How does a small protein grip a surface where oily and charged groups lie side by side? This site on a DUF2778 domain-containing protein from Burkholderiales mixes aromatic rings with arginines and a loop rich in polar groups. Covering the rings is generally favorable, but any polar group that loses its water in the process needs a new partner.

The target sequence is: MPWEYSQRSGQLRFNGENVATAYSGTGAGRNNPDMEAHSNVGPIPRGQYRIGFARDTATYGPHVMSLAPVGNTGRGRTAFLVHGDNTRHDAPQGCIILPRNARNSMSSSHDTTLNVVE

The starting design, a minibinder of 82 residues, is: MEGKSLKEKADENGNYILEITTEKGETEEIRVSKDSTIKQKQISEGVFEMIIKDIDGTKYRIIYKEDPKNPLEAEVLSLEKI

Modelled complex:
Amino acid sequence: MPWEYSQRSGQLRFNGENVATAYSGTGAGRNNPDMEAHSNVGPIPRGQYRIGFARDTATYGPHVMSLAPVGNTGRGRTAFLVHGDNTRHDAPQGCIILPRNARNSMSSSHDTTLNVVE
Amino acid sequence: MEGKSLKEKADENGNYILEITTEKGETEEIRVSKDSTIKQKQISEGVFEMIIKDIDGTKYRIIYKEDPKNPLEAEVLSLEKI
Repeated sequence: MPWEYSQRSGQLRFNGENVATAYSGTGAGRNNPDMEAHSNVGPIPRGQYRIGFARDTATYGPHVMSLAPVGNTGRGRTAFLVHGDNTRHDAPQGCIILPRNARNSMSSSHDTTLNVVE
Repeated sequence: MEGKSLKEKADENGNYILEITTEKGETEEIRVSKDSTIKQKQISEGVFEMIIKDIDGTKYRIIYKEDPKNPLEAEVLSLEKI
């Protein structure tokens, strides 16, 4: 069973078990499925994504993974990532904000599929 | 050898494929086991050294520059067999 992320609750699950609480989006769009198509505001849109390998970044800090849309996923938005929190505590570009322990679990799981659901 | 972009994808077994597109549009692929260790360090502001091993045993040193606005889109400064 792949990774699963709920837009509304922010719950990240693996094999049906809760791993962490995350968030995506900003303001009225934070964790709001109704706004998933709103660039720079809404959460990561529903659909299937491929999880990339983890790498350190200067911009978003350590242990960042890409989320590449599979098929007709993303509602025209691009450049989704999994990364750590920032001082503003927001994710306007629709990245999933996860603590380091959860990012470690994701990158070591050997399962590169993430399903984003409501 | 100069690359323009570095992209990631997975093969059918979940291994990573690093796809490097050169300035002339040619594509080079490095296949990395999902179980392998990828060594990485920042060598100057926004510039990283990555050491990886193709599943055929070939080791590569990649120097790339992160785009601060889109860190998924890296400029490859060098690709070298080691």

All structures and binding outcomes here are computed predictions, and none has been measured.

At the start, binder residues Y16, L18, I38 and M50 gather around the target's F53, while the binder's E8, Q40, F48, E66, P71 and L72 follow the target loop from R55 to Y60. Substitutions are always in the binder. Each candidate is made from and compared with the current lead, the best design so far.

Could D35→N/S36→Q improve binding, given that D35 rests against the target's H110 and its loop neighbor S36 has no lasting contact? No, predicted binding stays about level, and the starting design remains the current lead. Neither new residue holds on to the target. Elsewhere, the binder's P71 gains a backbone hydrogen bond to target R55, while its E8 loses one to the backbone of target F53. These small changes may offset each other.

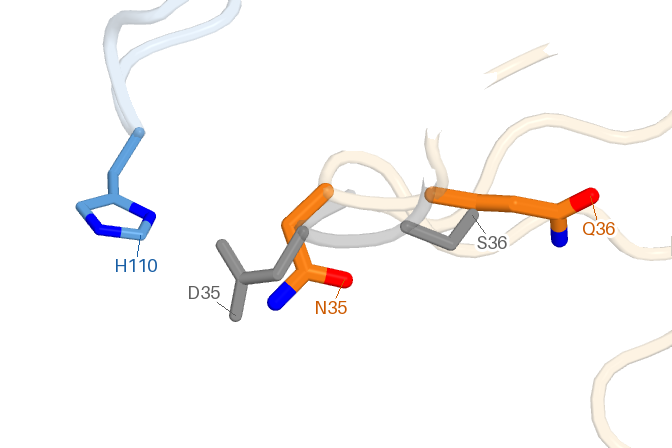
D35→N/S36→Q is shown near target H110, with old side chains in gray, new ones in orange and the target in blue. Only one of the repeated predictions is pictured each time, with dashes for its possible hydrogen bonds; the text counts only contacts that most of the models share.

Suppose D35→N/T37→A, which changes the same neighbor of target H110 and a loop threonine with no regular contact, makes a better binder. Do the predictions agree? They disagree, rating it about equal, and it is not kept. This time N35 lies against H110 and hydrogen-bonds to it. That bond brings no evident advantage, perhaps because water serves these groups just as well.

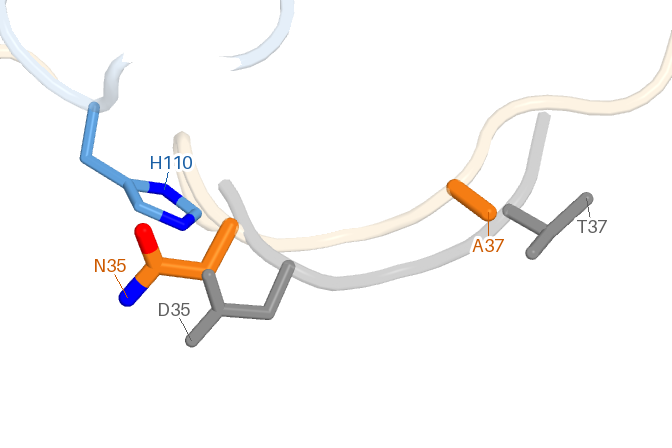
D35→N/T37→A is shown with target H110.

Is there any penalty from S36→Q/L72→M, where S36 is unengaged and loop residue L72 touches target S66 and L81 and bonds through its backbone to target R55? None is predicted, and no bonus either, so the current lead stays. M72 preserves those contacts and also leans on R55. Methionine, flexible and similarly nonpolar, seems a fair substitute for leucine here.

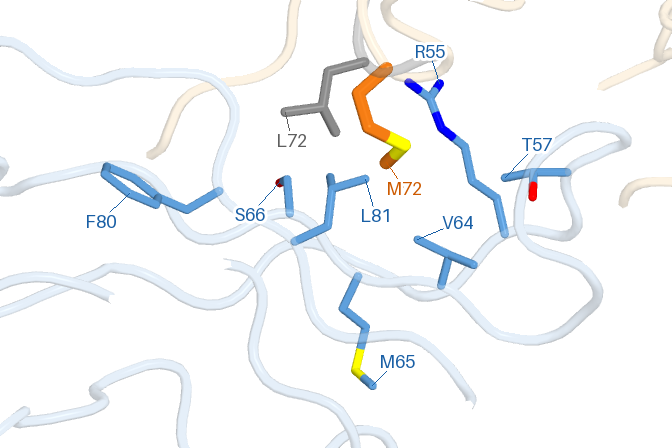
L72→M is shown among target residues including R55, V64, S66 and L81.

Could S36→Q alone strengthen binding, from a loop position with no stable hold on the target? No, binding is expected to stay about the same, and serine remains. The longer glutamine finds no lasting partner either, which probably explains why it matters so little.

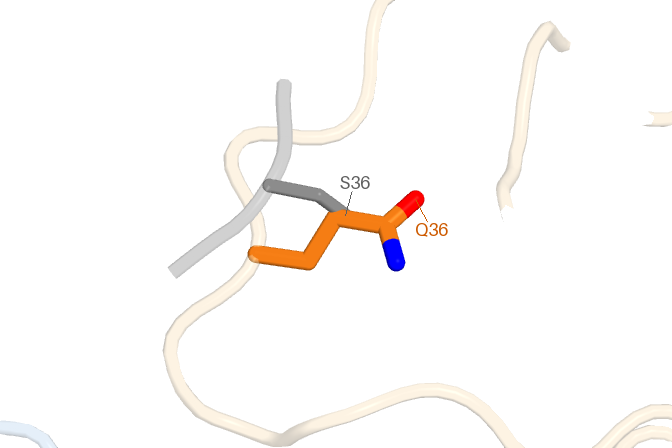
S36→Q is shown with no target residue close enough to draw.

The binder's Y16, on strand 2, covers target G52 and F53, while its Y64, on strand 6, only grazes target R55 and D56. Is it fair to call Y16→E/Y64→D an improvement? No, it is predicted to bind far worse and is dropped. It cannot be placed reliably on the target, so its contacts are unknown. Trading aromatic rings for carboxylates may strip cover from F53 or destabilize the binder's strands, and neither substitution can be blamed alone.

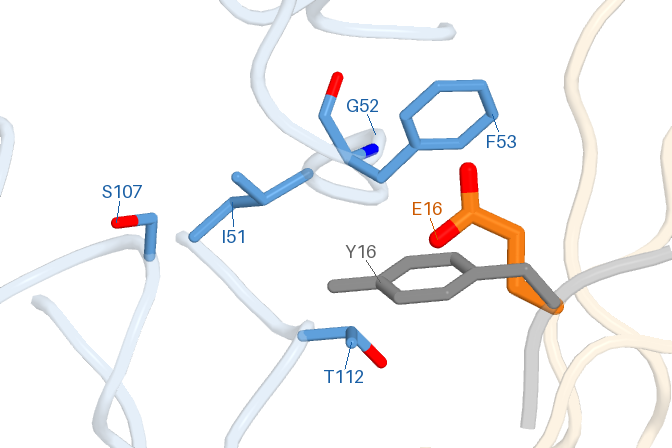
Y16→E, laid onto the earlier design's pose, is shown with target I51, G52, F53, S107 and T112.

Does Y16→M/L72→M cost anything, replacing the ring over target G52 and F53 and the leucine beside target S66 and L81? It brings neither cost nor gain in predicted binding, and is not carried forward. M16 keeps the contact with F53 but not G52, and M72 touches target R55, V64, S66 and L81. In this pairing, at least, a nonpolar chain seems able to stand in for the tyrosine.

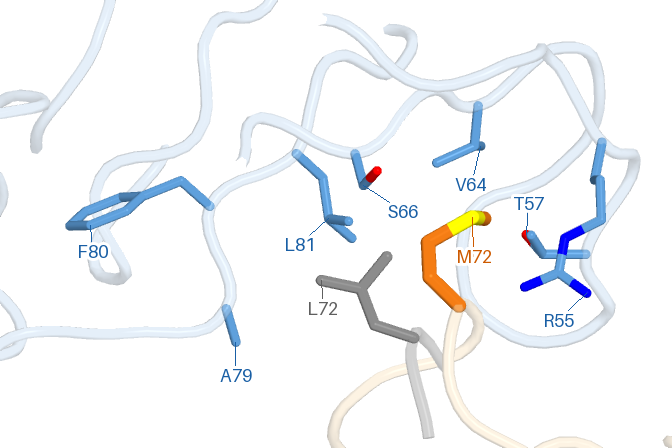
L72→M is shown with nearby target residues, including R55, V64, S66 and L81.

Could L18→F/G46→R raise affinity, when L18 on strand 2 meets target F53 and loop residue G46 just brushes target A58? No, computed binding holds roughly steady, and the current lead is unchanged. F18 still meets F53, while R46 lies against A58 and hydrogen-bonds to target T59. The cost of immobilizing a long arginine may cancel what those contacts offer.

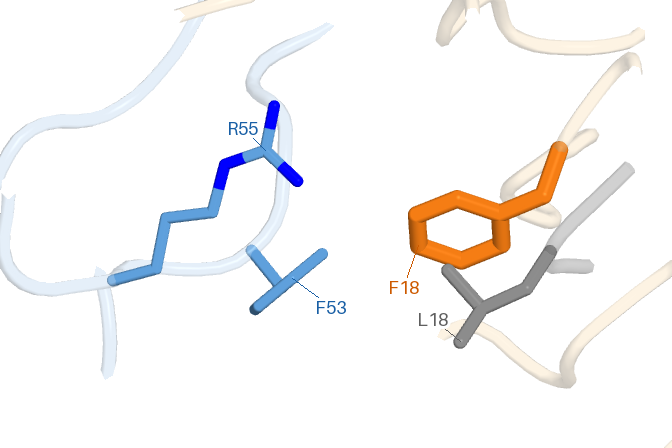
L18→F is shown beside target F53 and R55.

One might claim that T37→A alone makes a better binder, with T37 lying in a loop and lacking any persistent target contact. Does the claim hold? No, the two designs are predicted to be about equal, and threonine stays. Alanine is just as unengaged, suggesting that this side chain contributes little.

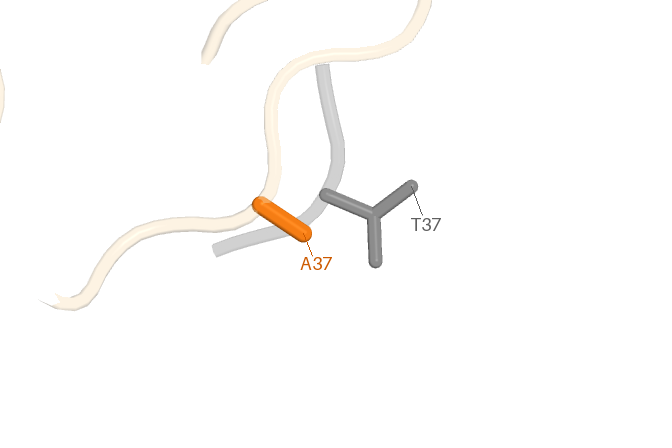
T37→A is shown with no target residue in drawing range.

Is there a price for F48→E/P71→I, where F48 on strand 5 lies against target D56 and T57, and loop residue P71 against target Y60? Yes, predicted binding is worse, and the pair is rejected. No dependable bound arrangement emerges. A glutamate near the acidic D56 could be repelled, and losing proline could loosen the binder's loop, but the two effects cannot be separated.

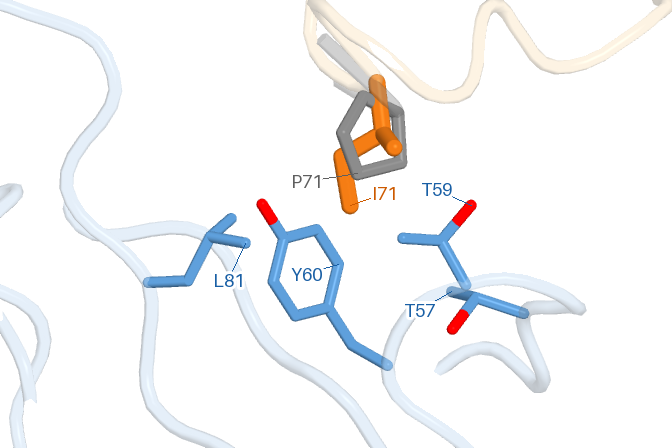
P71→I is shown with target T57, T59, Y60 and L81.

Could I52→L/A74→P boost binding, when neither I52 on strand 5 nor A74 in a loop has a regular target contact? Yes, predicted binding improves, and this candidate becomes the current lead. L52 remains out of contact and P74 only skims target R55, so contacts hardly explain the gain. Proline may stiffen the loop carrying binder residues 71 and 72, or leucine may adjust the binder's internal packing.

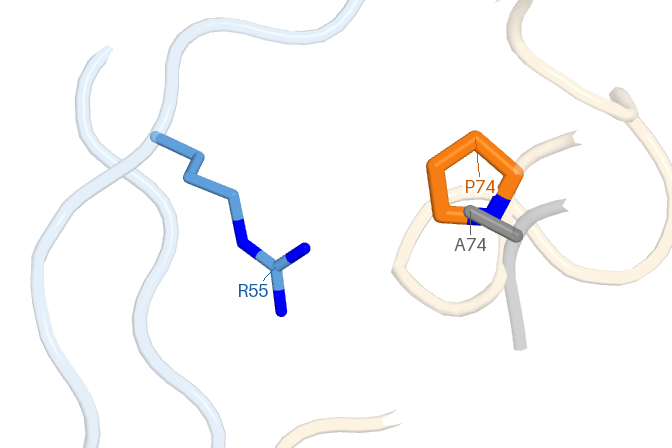
A74→P is shown near target R55.

Suppose T22→D, at a strand 2 position that does not engage the target, gives a better binder. Do the predictions agree? They do, and the substitution joins I52→L/A74→P in the current lead. D22 has no lasting target contact, and the binder's Q40 loses a hydrogen bond to the backbone of target A54. The contacts do not account for this result, though an indirect effect of charge or local shape is possible.

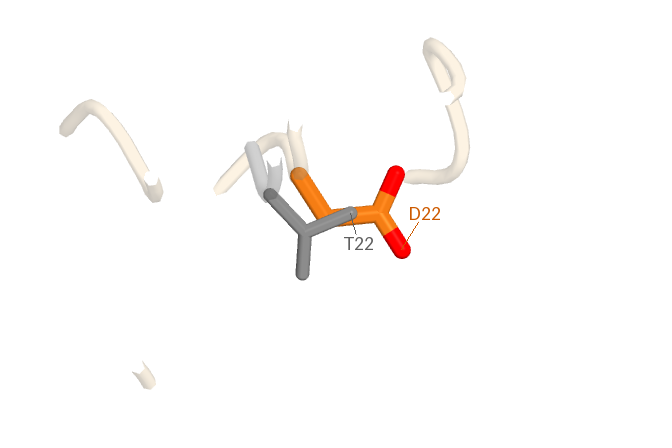
T22→D is shown with no target residue near enough to include.

Does I38→F/P71→F carry a penalty, with loop residue I38 touching target F53 and P71 now touching target T59 and Y60? Yes, a large one is predicted, and the pair is discarded. F38 still meets F53, and F71 spreads across target R55, T57, T59, Y60 and L81, adding a backbone hydrogen bond to R55. However, the binder's E8 loses its salt bridge to R55 and its hydrogen bond to target S66, and its K34 stops resting on target T112. The bulkier rings may shift the binder, gaining contact at the expense of well-placed polar interactions.

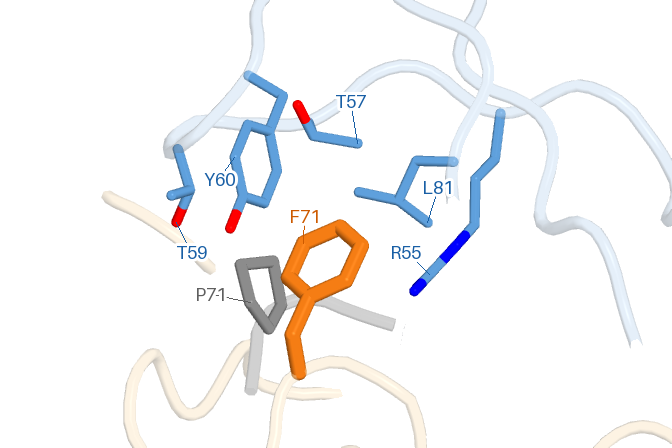
P71→F is shown among target R55, T57, T59, Y60 and L81.

Could D35→N/L72→M tighten binding, now that D35 only grazes target H110 and L72 sits against target R55, S66 and L81? Yes, modelled binding improves, and both substitutions enter the current lead. N35 still only grazes H110. M72 touches R55 and L81, trades S66 for target V64 and makes a backbone hydrogen bond to R55. Its reach toward nonpolar V64 may help, but both substitutions appear in earlier candidates that come out level, one with that same contact. The benefit may therefore depend on their pairing or on the substitutions adopted since.

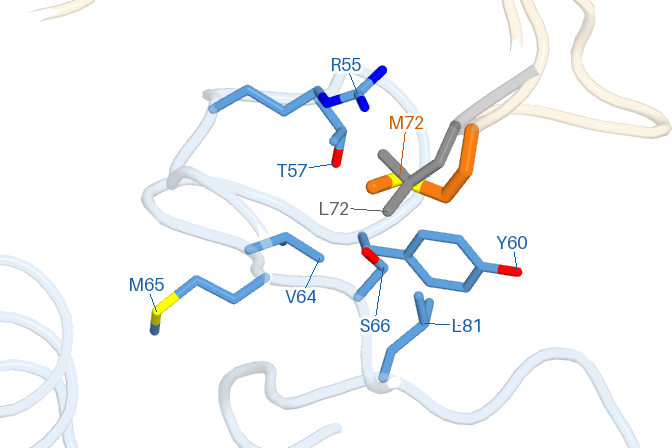
L72→M is shown with target residues including R55, Y60, V64, S66 and L81.

Is it fair to say that N35→L/I38→M, which alters the light touch on target H110 and the contact with target F53, makes a better binder? No, it is predicted to bind far worse and is set aside. L35 lies against H110, M38 reaches both F53 and target R55, and the binder's Y16 picks up target I51. Meanwhile, binder E8 loses its contact with target G52 and its hydrogen bond to target S66, and binder E12 loses its backbone bond to target R50. Again, replacing I38 coincides with disruption at E8, although L35 may share responsibility.

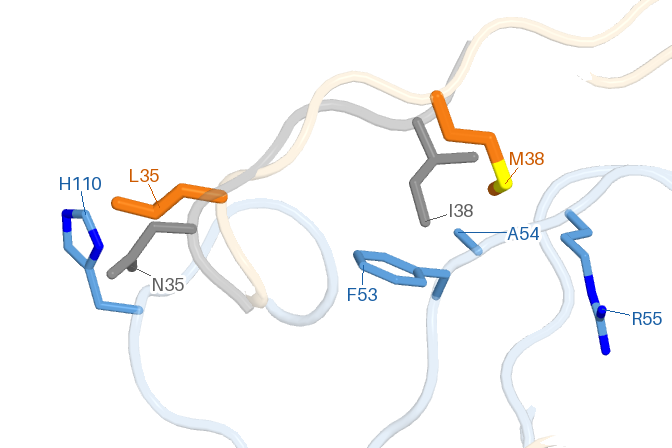
N35→L/I38→M is shown with target F53, A54, R55 and H110.

In another binder loop, the backbone of E12 hydrogen-bonds to target R50, and N13 brushes target R50 and T112. Is there any penalty from E12→Q/N13→S? Yes, predicted binding falls sharply, so the current lead stands. Neither new residue keeps a stable contact. Glutamine has the same backbone groups as glutamate, so the lost bond suggests a change in loop shape or a weaker attraction to the positive R50.

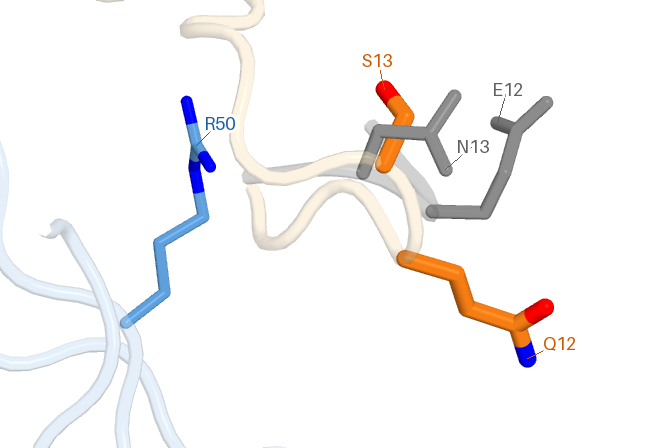
E12→Q/N13→S is shown beside target R50.

Could E66→L boost affinity, where the binder's loop glutamate lies along target T57 and A58 and hydrogen-bonds to the backbone of target A58 and T59 and to the T59 side chain? No, binding is expected to be far weaker, and glutamate is retained. The candidate has no trustworthy placement on the target. A leucine side chain cannot accept hydrogen bonds, so this lone substitution probably removes a polar anchor.

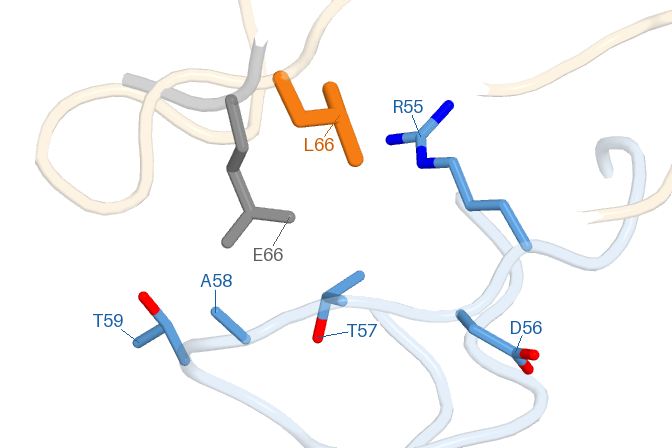
E66→L is shown along target R55, D56, T57, A58 and T59.

The binder's loop residue K24 has no persistent target contact, while its Q40, on strand 4, rests on target R55 and D56 and hydrogen-bonds to the D56 backbone. Would the predictions support calling K24→D/Q40→L a better binder? No, they rate it far worse, with no reliable bound position, and it is not kept. Loss of the glutamine's hydrogen bond is a plausible cause, though the charge reversal at position 24 may also contribute.

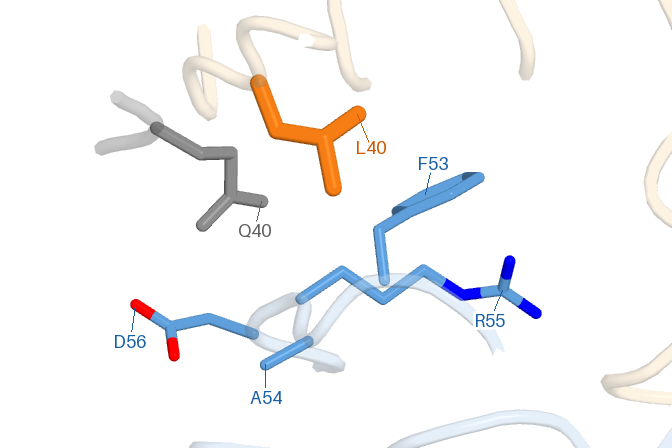
Q40→L is shown with target F53, A54, R55 and D56.

Which design is best overall? It carries T22→D/D35→N/I52→L/L72→M/A74→P and is predicted to bind far better than the start, with a confidently modelled interface.

Its sequence is: MEGKSLKEKADENGNYILEITDEKGETEEIRVSKNSTIKQKQISEGVFEMILKDIDGTKYRIIYKEDPKNPMEPEVLSLEKI

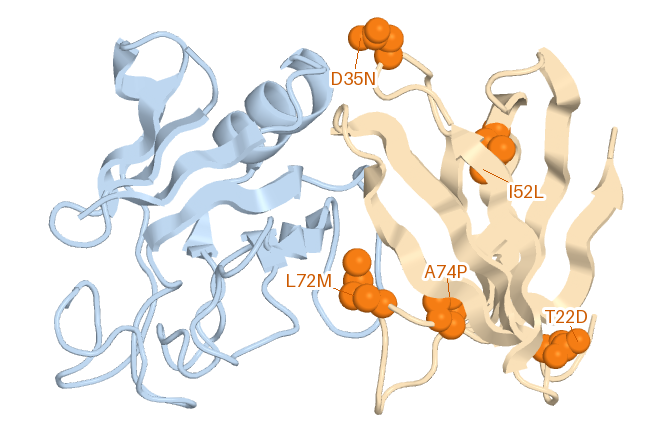
The final complex is shown with the target in pale blue, the binder in pale orange and the side chains that differ from the start as orange spheres.

What does this target want from a binder? The predictions favor nonpolar cover for target F53, supplied by binder Y16, L18, I38 and M50, with methionine tolerated at 16 and phenylalanine at 18 in the pairs tried. They also favor keeping the binder's aromatic F48 against target D56 and T57, its compact P71 against target T59 and Y60, and a flexible nonpolar chain at 72 near target V64 and L81.

Around that packing, they favor precise polar partners: binder E8 for target R55 and S66, binder Q40 for the target D56 backbone, and binder E66 for target A58 and T59. Of these, only E66 is tested alone. The backbones of binder E12, G14 and K34 add bonds to target R50, T112 and H110, respectively, and positions outside the interface can help too.

The predictions argue against leucine in place of the hydrogen-bonding side chains at 40 and 66, acids in place of the interface aromatics, bulkier or longer residues at 38 and 71, and disturbing the loop at 12 and 13, although most of these cautions rest on paired substitutions. Above all, they favor preserving the polar network over adding contact at its expense.